Reading a Helical Interface: Side-Chain Swaps in a Minibinder for a Ferritin/DPS Domain

The surface to be covered is mostly helical. Small nonpolar side chains run through it, with charged ones of both signs around them. It belongs to a Ferritin/DPS domain-containing protein, and the binder is an 84-residue minibinder. Every structure and outcome below is a model's prediction; none is an experimental result.

Target sequence: MTSTLTKSPITSTLGTAEQKAVGIVLQDALADLIDLSLLGKQAHWNVVGPHFRALHLQLDELVDAARGFVDAVAERAAALGVSPDGRLATVAATSGLPEFPTGYVADAEVVTAIVTTLDTAVRRMRERIDATDTADPVTQDLFIEITAELEKQRWMFQAQS

Starting binder sequence: QDDLAEDLEALEELLKKIKAAASSSGKSKSDKKEIKRLIALASYDAKLLLRRAEDSSSDGSFSPDDIEFLKSILKELEEIDKKQ

Co-folded model of the target and the binder:
């Protein structure tokens, strides 16, 4: 019913070209992080095996971190005057993370899958850190914070392999 | 589709800014460094959009013209970068 605004109602301290370009980077990160939160819950529900309880709890810690970063990235986009898009169809079309297996997944296999996913997420985040280095150091700083946590999570999962 | 058109416009505007800055005379070292940084941002976005275009070309989200445009932008950015 209500028409969508084609021009942002929010102004930014960046120039218009930089604002829109950084917005593309932020939107790409947003899709990955939403996907990470969803596949973390998928693993949390479906892990089986002798290390079930440790992984069950640890996966929810990953999900909590990812959801916090989803909000931070979306709000950074909004603060720049770029409308964030967290819709499921957009995430499915644009996330760069590998698919998580369907059905029950053995605990060792969950560890392997999550470490592989975090490797992909970290690599992509480090590319975004480089892309925003001077153009928007405030956004870069956010990506650095996220990347540090993802690398920490990766180590904590890998230590169980 | 509307998001794609906006993204392509944003990239085109950034490329125009880079080209204007790169062709100006009397650039300082700070100016050249800023141009290289904008190239990095534009290159990231162009590569991202091209990857999406090549992944979804069969569904018609990106036209062949969009793909050629993105490839042209990347080549042009590489050439500008080498001159800085």
């Amino acid at each position: 019913m209500t028409s969508t605004l084609t021009k942002s109602p929010i102004t930014s301290t960046l120039g218009t070209a930089e604002q829109k370009a950084v917005g593309i980077v932020l939107q790409d990160a947003l899709a990955d992080l939403i996907d990470l939160s969803l596949l973390g819950k998928q693993a949390h529900w479906n892990v089986v095996g002798p290390h079930f309880r440790a992984l069950h709890l640890q996966l929810d810690e990953l999900v909590d971190a990812a959801r916090g970063f989803v909000d931070a990235v979306a709000e950074r986009a909004a603060a720049l005057g770029v409308s964030p898009d967290g819709r499921l169809a957009t995430v499915a079309a644009t996330s760069g993370l590998p698919e998580f297996p369907t059905g029950y997944v053995a605990d060792a296999e969950v560890v392997t899958a999550i470490v592989t996913t975090l490797d992909t997420a970290v690599r992509r985040m480090r590319e975004r850190i480089d892309a925003t280095d001077t153009a928007d150091p405030v956004t870069q700083d956010l990506f650095i914070e996220i990347t540090a946590e993802l690398e920490k999570q990766r180590w904590m999962f890998q230590a169980q392999s | 589709q509307d998001d794609l058109a906006e993204d392509l416009e944003a990239l085109e505007e950034l490329l125009k800014k880079i080209k204007a800055a790169a062709s100006s005379s009397g650039k300082s070292k700070s100016d050249k460094k800023e141009i290289k940084r904008l190239i990095a941002l534009a290159s990231y976005d162009a590569k991202l959009l091209l990857r999406r275009a090549e992944d979804s070309s069969s569904d018609g989200s990106f036209s062949p013209d969009d793909i050629e445009f993105l490839k042209s932008i990347l080549k042009e950015l590489e050439e500008i970068d080498k001159k800085q």

In the starting model, binder helices 1 and 2 do the work. L14 lies against target A17, L41 against target A21 and A131, and Y44 against target V25, E127, R128 and A131. Charged pairs surround them: binder E13 with target K20, binder K17 with target E18, and binder R52 with target D28. Each problem swaps residues in the template, the best design so far, and asks what happens to predicted binding.

1. Will E to R at position 13, with R to V at position 52, let the binder engage the target more strongly? Prediction: No, less strongly. The starting design stays the template. E13, on helix 1, forms a salt bridge with target K20; R52, on helix 2, forms one with target D28 and also rests on target T94. Neither new side chain has a placement the model is sure of. A likely reason is charge: arginine at 13 would repel K20, and valine at 52 cannot pair with D28.

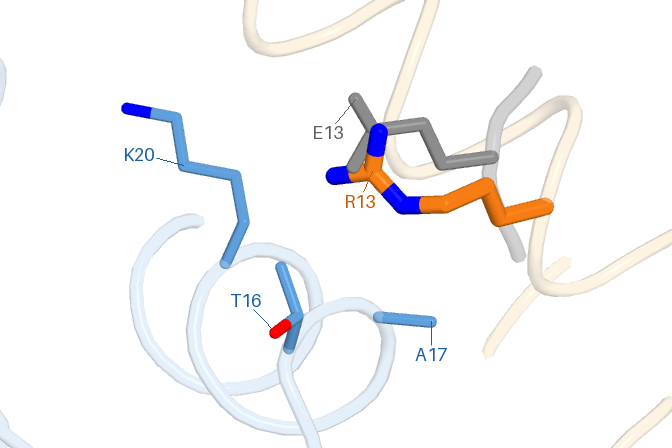
E to R at position 13, with the old side chain gray, the new one orange and target residues T16, A17 and K20 blue. Dashes in these pictures mark polar contacts in a single prediction; only those that persist from model to model count as bonds in the text.

2. Does D to A at position 45, with E to K at position 76, improve complementarity at the interface with the target? Prediction: Yes, binding improves, and this variant becomes the template. Position 45, on helix 2, lies against target A21 and I24 before and after. Alanine probably suits these nonpolar neighbors better than a charged aspartate. Position 76, on helix 3, has no lasting target contact either way. Elsewhere, binder E6 takes over the salt bridge to target K20 that E13 held. The two swaps were not separated, so the credit is shared.

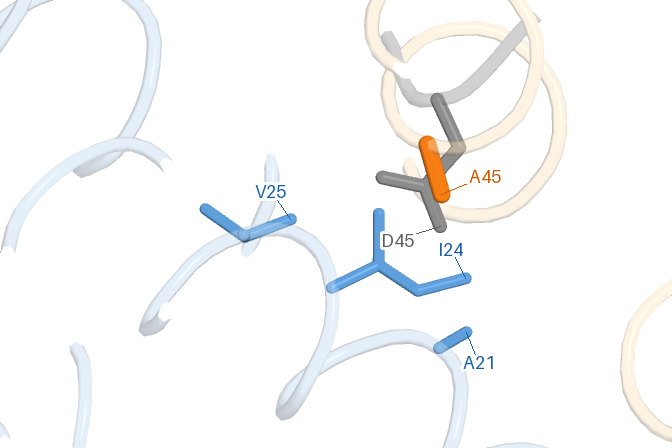
D to A at position 45, shown with target residues A21, I24 and V25.

3. State how the combined substitution of E to L at position 13, R to E at position 37 and L to I at position 48 alters the interaction between the binder and the target. Prediction: It leaves the interaction about unaltered, so the template stands. At 37, on helix 2, arginine pairs with target D133 and lies on target T134. Glutamate sits near D133 with the same charge, but gains a hydrogen bond to T134, which may offset some of the repulsion. Position 13 only grazes target A17 in both versions, and isoleucine at 48 keeps leucine's contacts with target I24, V25 and D28.

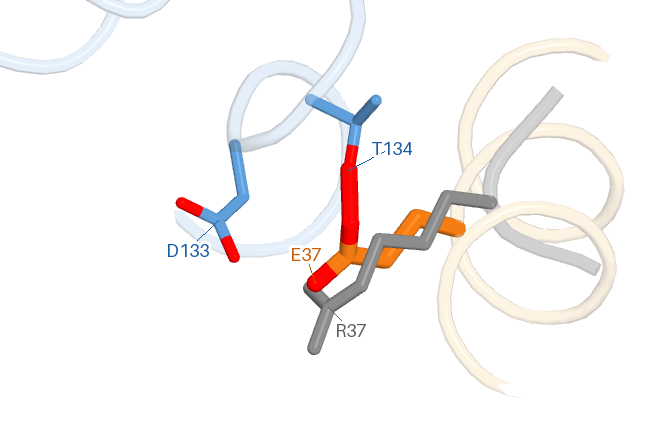
R to E at position 37, shown with target residues D133 and T134.

4. Is the variant with E to H at position 34 and L to I at position 41 a weaker or stronger partner for the target? Prediction: Weaker, it appears; the template is kept. Both positions are on helix 2. Position 34 lightly brushes target T134 before and after. At 41, leucine covers target A21, V22 and A135, while isoleucine gives up V22 and picks up A131. That is a small exchange, and the contacts do not really explain the loss.

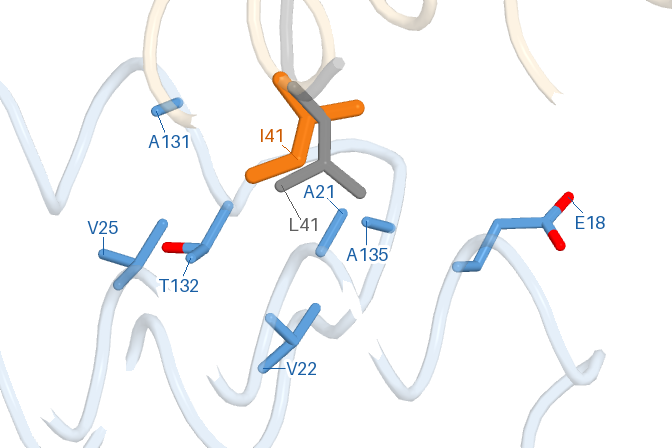
L to I at position 41, shown with target residues E18, A21, V22, V25, A131, T132 and A135.

5. For the variant with L to V at position 41 and A to M at position 45, indicate the direction of any change in binding to the target. Prediction: Sharply downward: binding deteriorates by a large margin, and the template remains. L41 covers target A21, V22 and A135, and A45 sits beside it on target A21 and I24. The model cannot settle either new side chain. Size is a plausible culprit, since valine is smaller than leucine and methionine much larger than alanine, but the pair cannot be untangled.

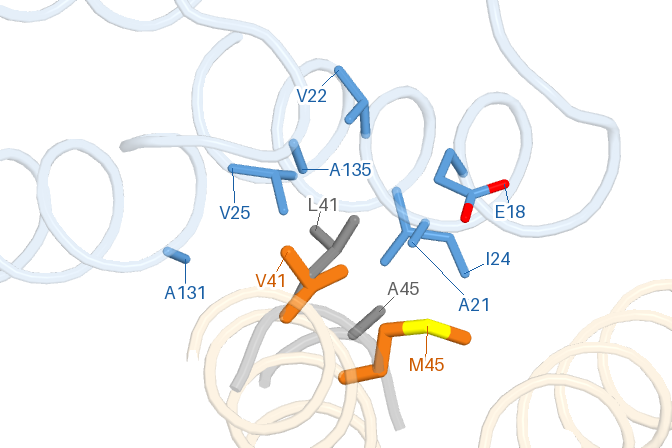
L to V at position 41 and A to M at position 45, shown with target residues E18, A21, V22, I24, V25, A131 and A135.

6. With A to W at position 10, E to R at position 34 and L to R at position 48, is binding to the target tightened or loosened? Prediction: Loosened, and by a wide margin; the template holds. A10 rests on target K20, E34 only skims target T134, and L48 lies on target I24, V25 and D28. None of the three replacements is placed reliably. One probable cost is at 48, where a charged arginine replaces a nonpolar side chain beside I24 and V25, although tryptophan's bulk at 10 could matter too.

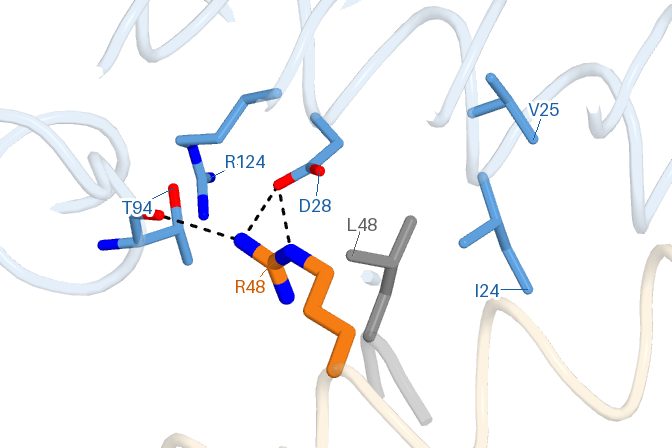
L to R at position 48, shown with target residues I24, V25, D28, T94 and R124.

7. Will E to T at position 6, E to F at position 13 and K to L at position 17 let the binder engage the target more strongly? Prediction: No, about as strongly, so the template is unchanged. All three are on helix 1. At 6, a salt bridge with target K20 becomes a hydrogen bond. At 17, lysine's salt bridge with target E18 disappears, and leucine finds no lasting partner. Phenylalanine at 13 touches target A17 as slightly as glutamate did. Binder A10 gains contact with A17, which may be partial compensation.

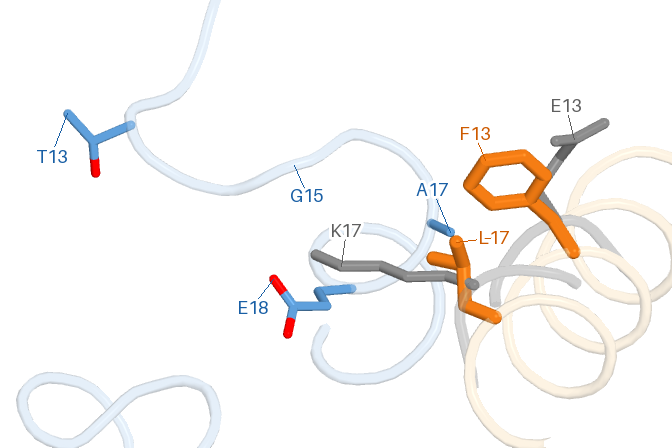
K to L at position 17 and E to F at position 13, shown with target residues T13, G15, A17 and E18.

8. Does the set L to F at position 14, L to V at position 41 and L to V at position 49 improve complementarity at the interface with the target? Prediction: No, binding worsens greatly, and the template stays. Phenylalanine at 14 keeps target A17 and E18 and adds A21. Valine at 49 keeps target I24. At 41, valine loses target A21 and V22, holding A135 and adding A131. The smaller side chain probably covers less nonpolar surface there. Binder E6 also loses its salt bridge with target K20, so the blame stays shared.

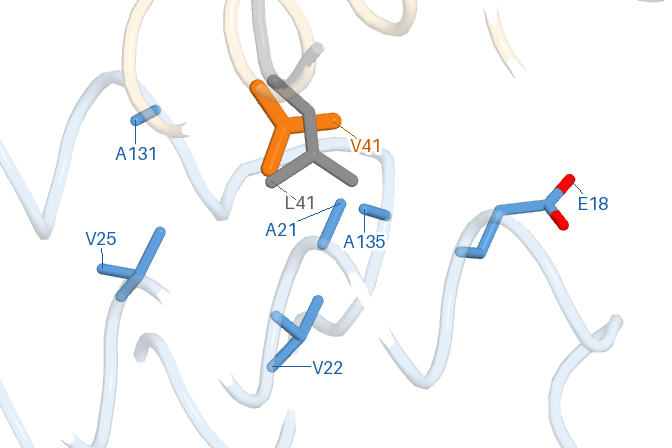
L to V at position 41, shown with target residues E18, A21, V22, V25, A131 and A135.

9. State how the paired substitution of L to R at position 14 and K to I at position 17 alters the interaction between the binder and the target. Prediction: The interaction is strongly diminished; the template is retained. L14 lies on target A17 and E18, and K17 pairs with target E18. Neither replacement has a dependable modelled position. Losing the lysine was tolerated in problem 7, so suspicion falls on 14, where a charged arginine probably suits the small, nonpolar A17 poorly. The pairing leaves that unproven.

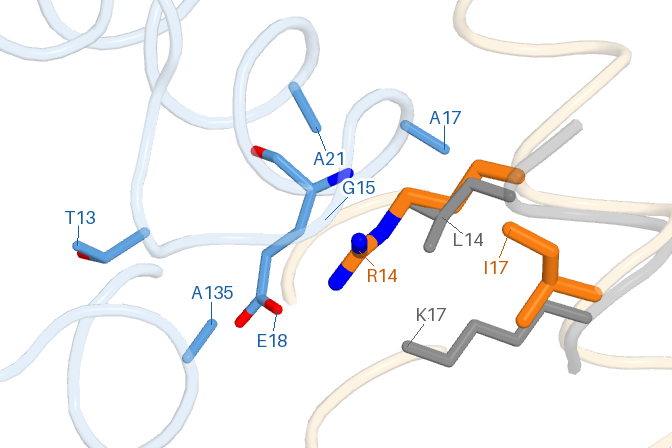
L to R at position 14 and K to I at position 17, shown with target residues T13, G15, A17, E18, A21 and A135.

10. Is the variant with L to Q at position 11, L to G at position 48 and R to K at position 51 a weaker or stronger partner for the target? Prediction: Weaker, it appears, and the template survives. L48 lies on target I24, V25 and D28; glycine, with no side chain to offer, just grazes I24, which is a likely cost. At 51, arginine's salt bridge with target D28 and hydrogen bond to the backbone of target T94 give way to simple contact with T94. Glutamine at 11 makes only a slight touch on target A21.

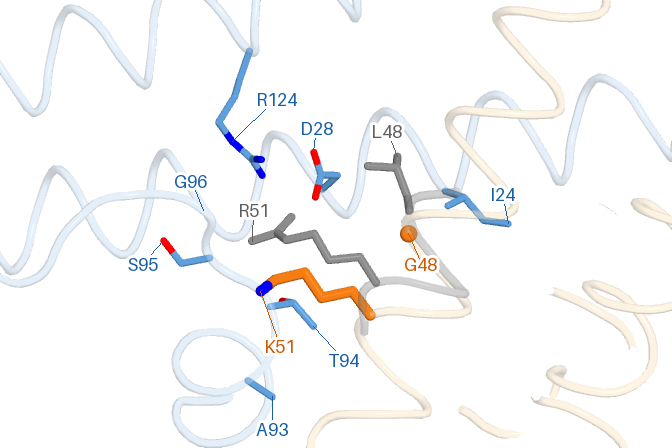
R to K at position 51 and L to G at position 48, shown with target residues I24, D28, A93, T94, S95, G96 and R124.

11. For the variant with L to I at position 41, L to I at position 48 and R to A at position 51, indicate the direction of any change in binding to the target. Prediction: No clear directional change, and the template stays put. Both isoleucines keep every contact their leucines made. Alanine at 51 gives up the salt bridge with target D28 and the hydrogen bond to T94's backbone, but it also removes a positive charge from near target R124. Those effects may roughly cancel.

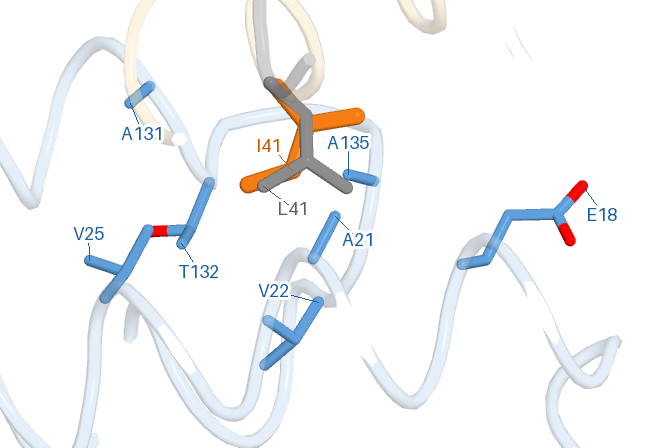
L to I at position 41, shown with target residues E18, A21, V22, V25, A131, T132 and A135.

12. With K to R at position 17, R to K at position 37 and L to F at position 41, is binding to the target tightened or loosened? Prediction: Tightened, by the look of it, and this variant is the new template. Phenylalanine at 41 lies on target A21, V22 and A135, just as leucine did; its larger aromatic ring may fill that nonpolar patch better. The other swaps preserve charge: R17 still pairs with target E18, and K37 with target D133. No single swap is isolated. Binder R51 loses its salt bridge with target D28 along the way.

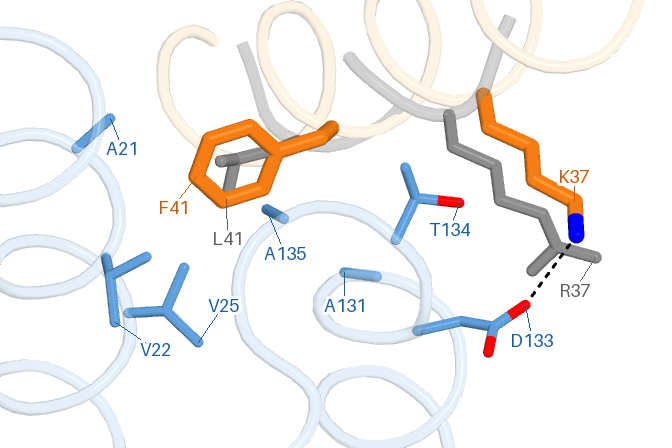
L to F at position 41 and R to K at position 37, shown with target residues A21, V22, V25, A131, D133, T134 and A135.

13. Will Y to F at position 44, with D to E at position 55, let the binder engage the target more strongly? Prediction: No, about as strongly; the template is unchanged. On helix 2, Y44 lies against target V25, E127, R128 and A131, and phenylalanine touches the same four. The shared aromatic ring probably does most of the work here, with the hydroxyl adding little. Position 55, in a loop, skims target A93 with either acid.

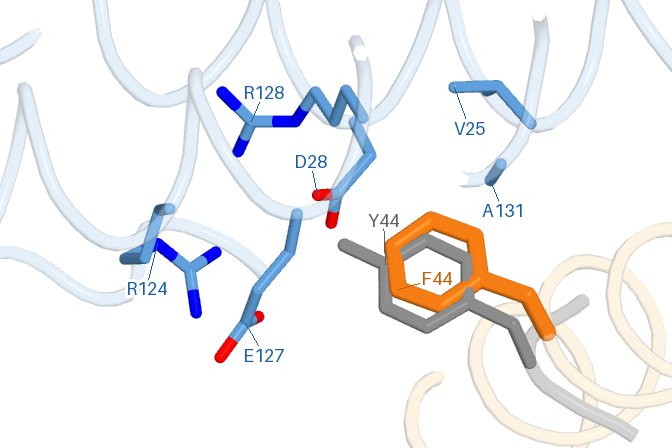
Y to F at position 44, shown with target residues V25, D28, R124, E127, R128 and A131.

14. Does the set E to D at position 13, R to D at position 17 and A to G at position 45 improve complementarity at the interface with the target? Prediction: No, binding worsens, so the template stands. R17 pairs with target E18; aspartate has the same charge as E18 and finds no lasting contact, a probable cost. Aspartate at 13 and glycine at 45 are shorter, and each weakens a contact, with target A17 and I24 respectively. Binder L14 also loses A17. The three effects are not separable.

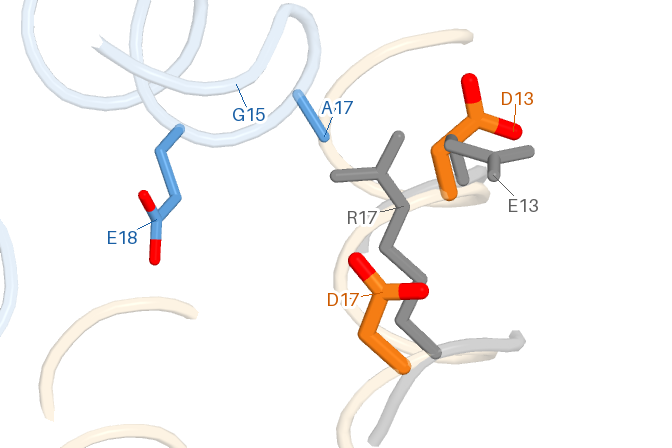
R to D at position 17 and E to D at position 13, shown with target residues G15, A17 and E18.

15. State how the combined substitution of D to L at position 2, L to I at position 11 and F to L at position 41 alters the interaction between the binder and the target. Prediction: The interaction is diminished; the template keeps its place. Positions 2 and 11 hardly meet the target in either version. At 41, leucine keeps target A21 and V22 but trades A135 for A131. The smaller side chain may fill the patch less well, which fits problem 12, though again in company.

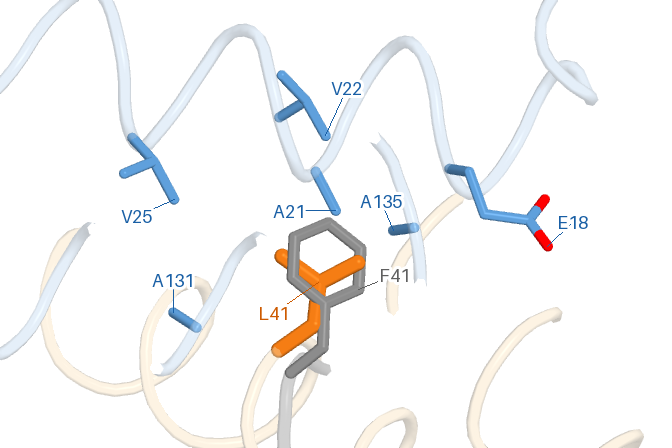
F to L at position 41, shown with target residues E18, A21, V22, V25, A131 and A135.

16. Is the variant with D to Q at position 7, A to V at position 40 and L to V at position 48 a weaker or stronger partner for the target? Prediction: Stronger, it appears, and it becomes the template. Valine at 40, on helix 2, reaches target D130 and A131, where alanine touched nothing; that added nonpolar contact is a plausible gain. Glutamine at 7 drops the salt bridge with target K20 but stays on target I24. Valine at 48 keeps I24 and D28 and releases V25. The swaps came together, so none can claim the result.

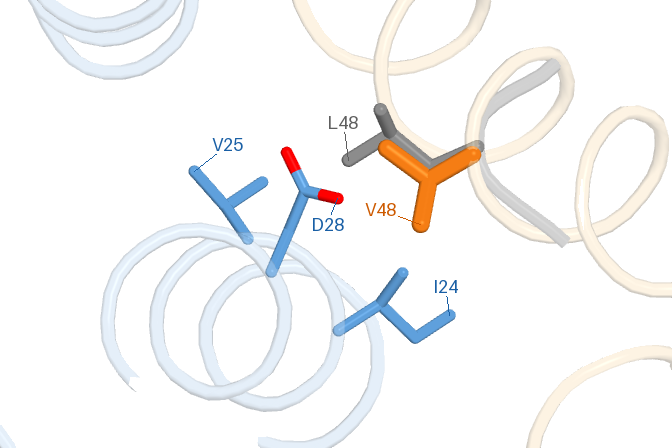
L to V at position 48, shown with target residues I24, V25 and D28.

17. For the variant with G to N at position 26, S to F at position 58 and I to V at position 67, indicate the direction of any change in binding to the target. Prediction: No directional change to speak of, so the template is kept. Positions 26 and 67 have no lasting target contact before or after. Phenylalanine at 58, in a loop, newly lies on target A93, yet one extra contact at the margin seems not to add much.

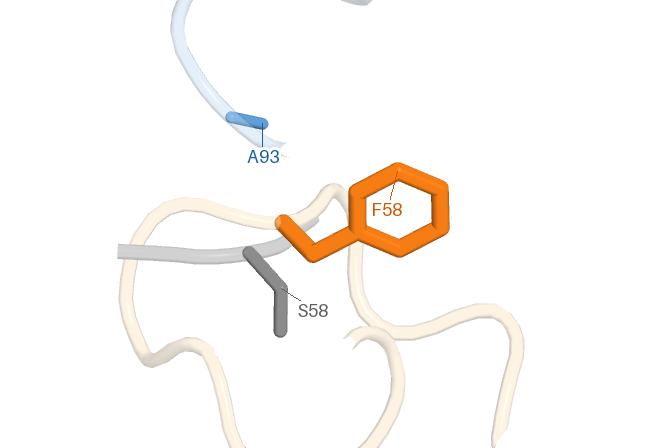
S to F at position 58, shown with target residue A93.

The overall best is therefore the variant from problem 16, predicted to bind far better than the starting design.

Final binder sequence: QDDLAEQLEALEELLKRIKAAASSSGKSKSDKKEIKKLIVFASYAAKVLLRRAEDSSSDGSFSPDDIEFLKSILKKLEEIDKKQ

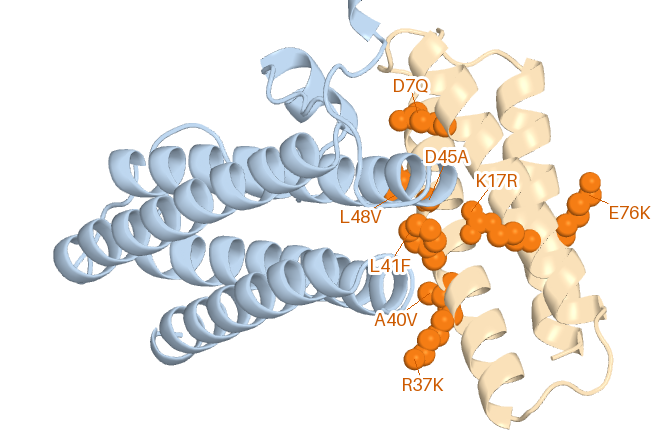
The whole final complex, target pale blue and binder pale orange, with side chains that differ from the start as orange spheres.

What does this target want from a binder? The predictions favor a nonpolar core on helix 2. Position 41 does best with a large aromatic side chain; leucine ranks lower, isoleucine gives mixed results, and valine appears only in variants that fall far behind. Position 44 wants an aromatic ring, with or without the hydroxyl. Position 45 favors alanine over aspartate, while methionine and glycine appear only in losing sets. Position 48 accepts leucine, isoleucine or valine, but arginine and glycine both accompany losses. Valine at 40 is a promising addition. On helix 1, leucine at 14 looks worth keeping, since both sets that replace it fall far behind.

Around this core, charge seems more forgiving. A basic residue at 17 matches target E18, yet leucine is tolerated there; a basic residue at 37 matches target D133, yet glutamate is tolerated too. What to avoid, on these predictions, is a charged side chain placed against the nonpolar patch, or one too small to cover it. Most swaps were tried in company, so these are leanings to test, not settled rules.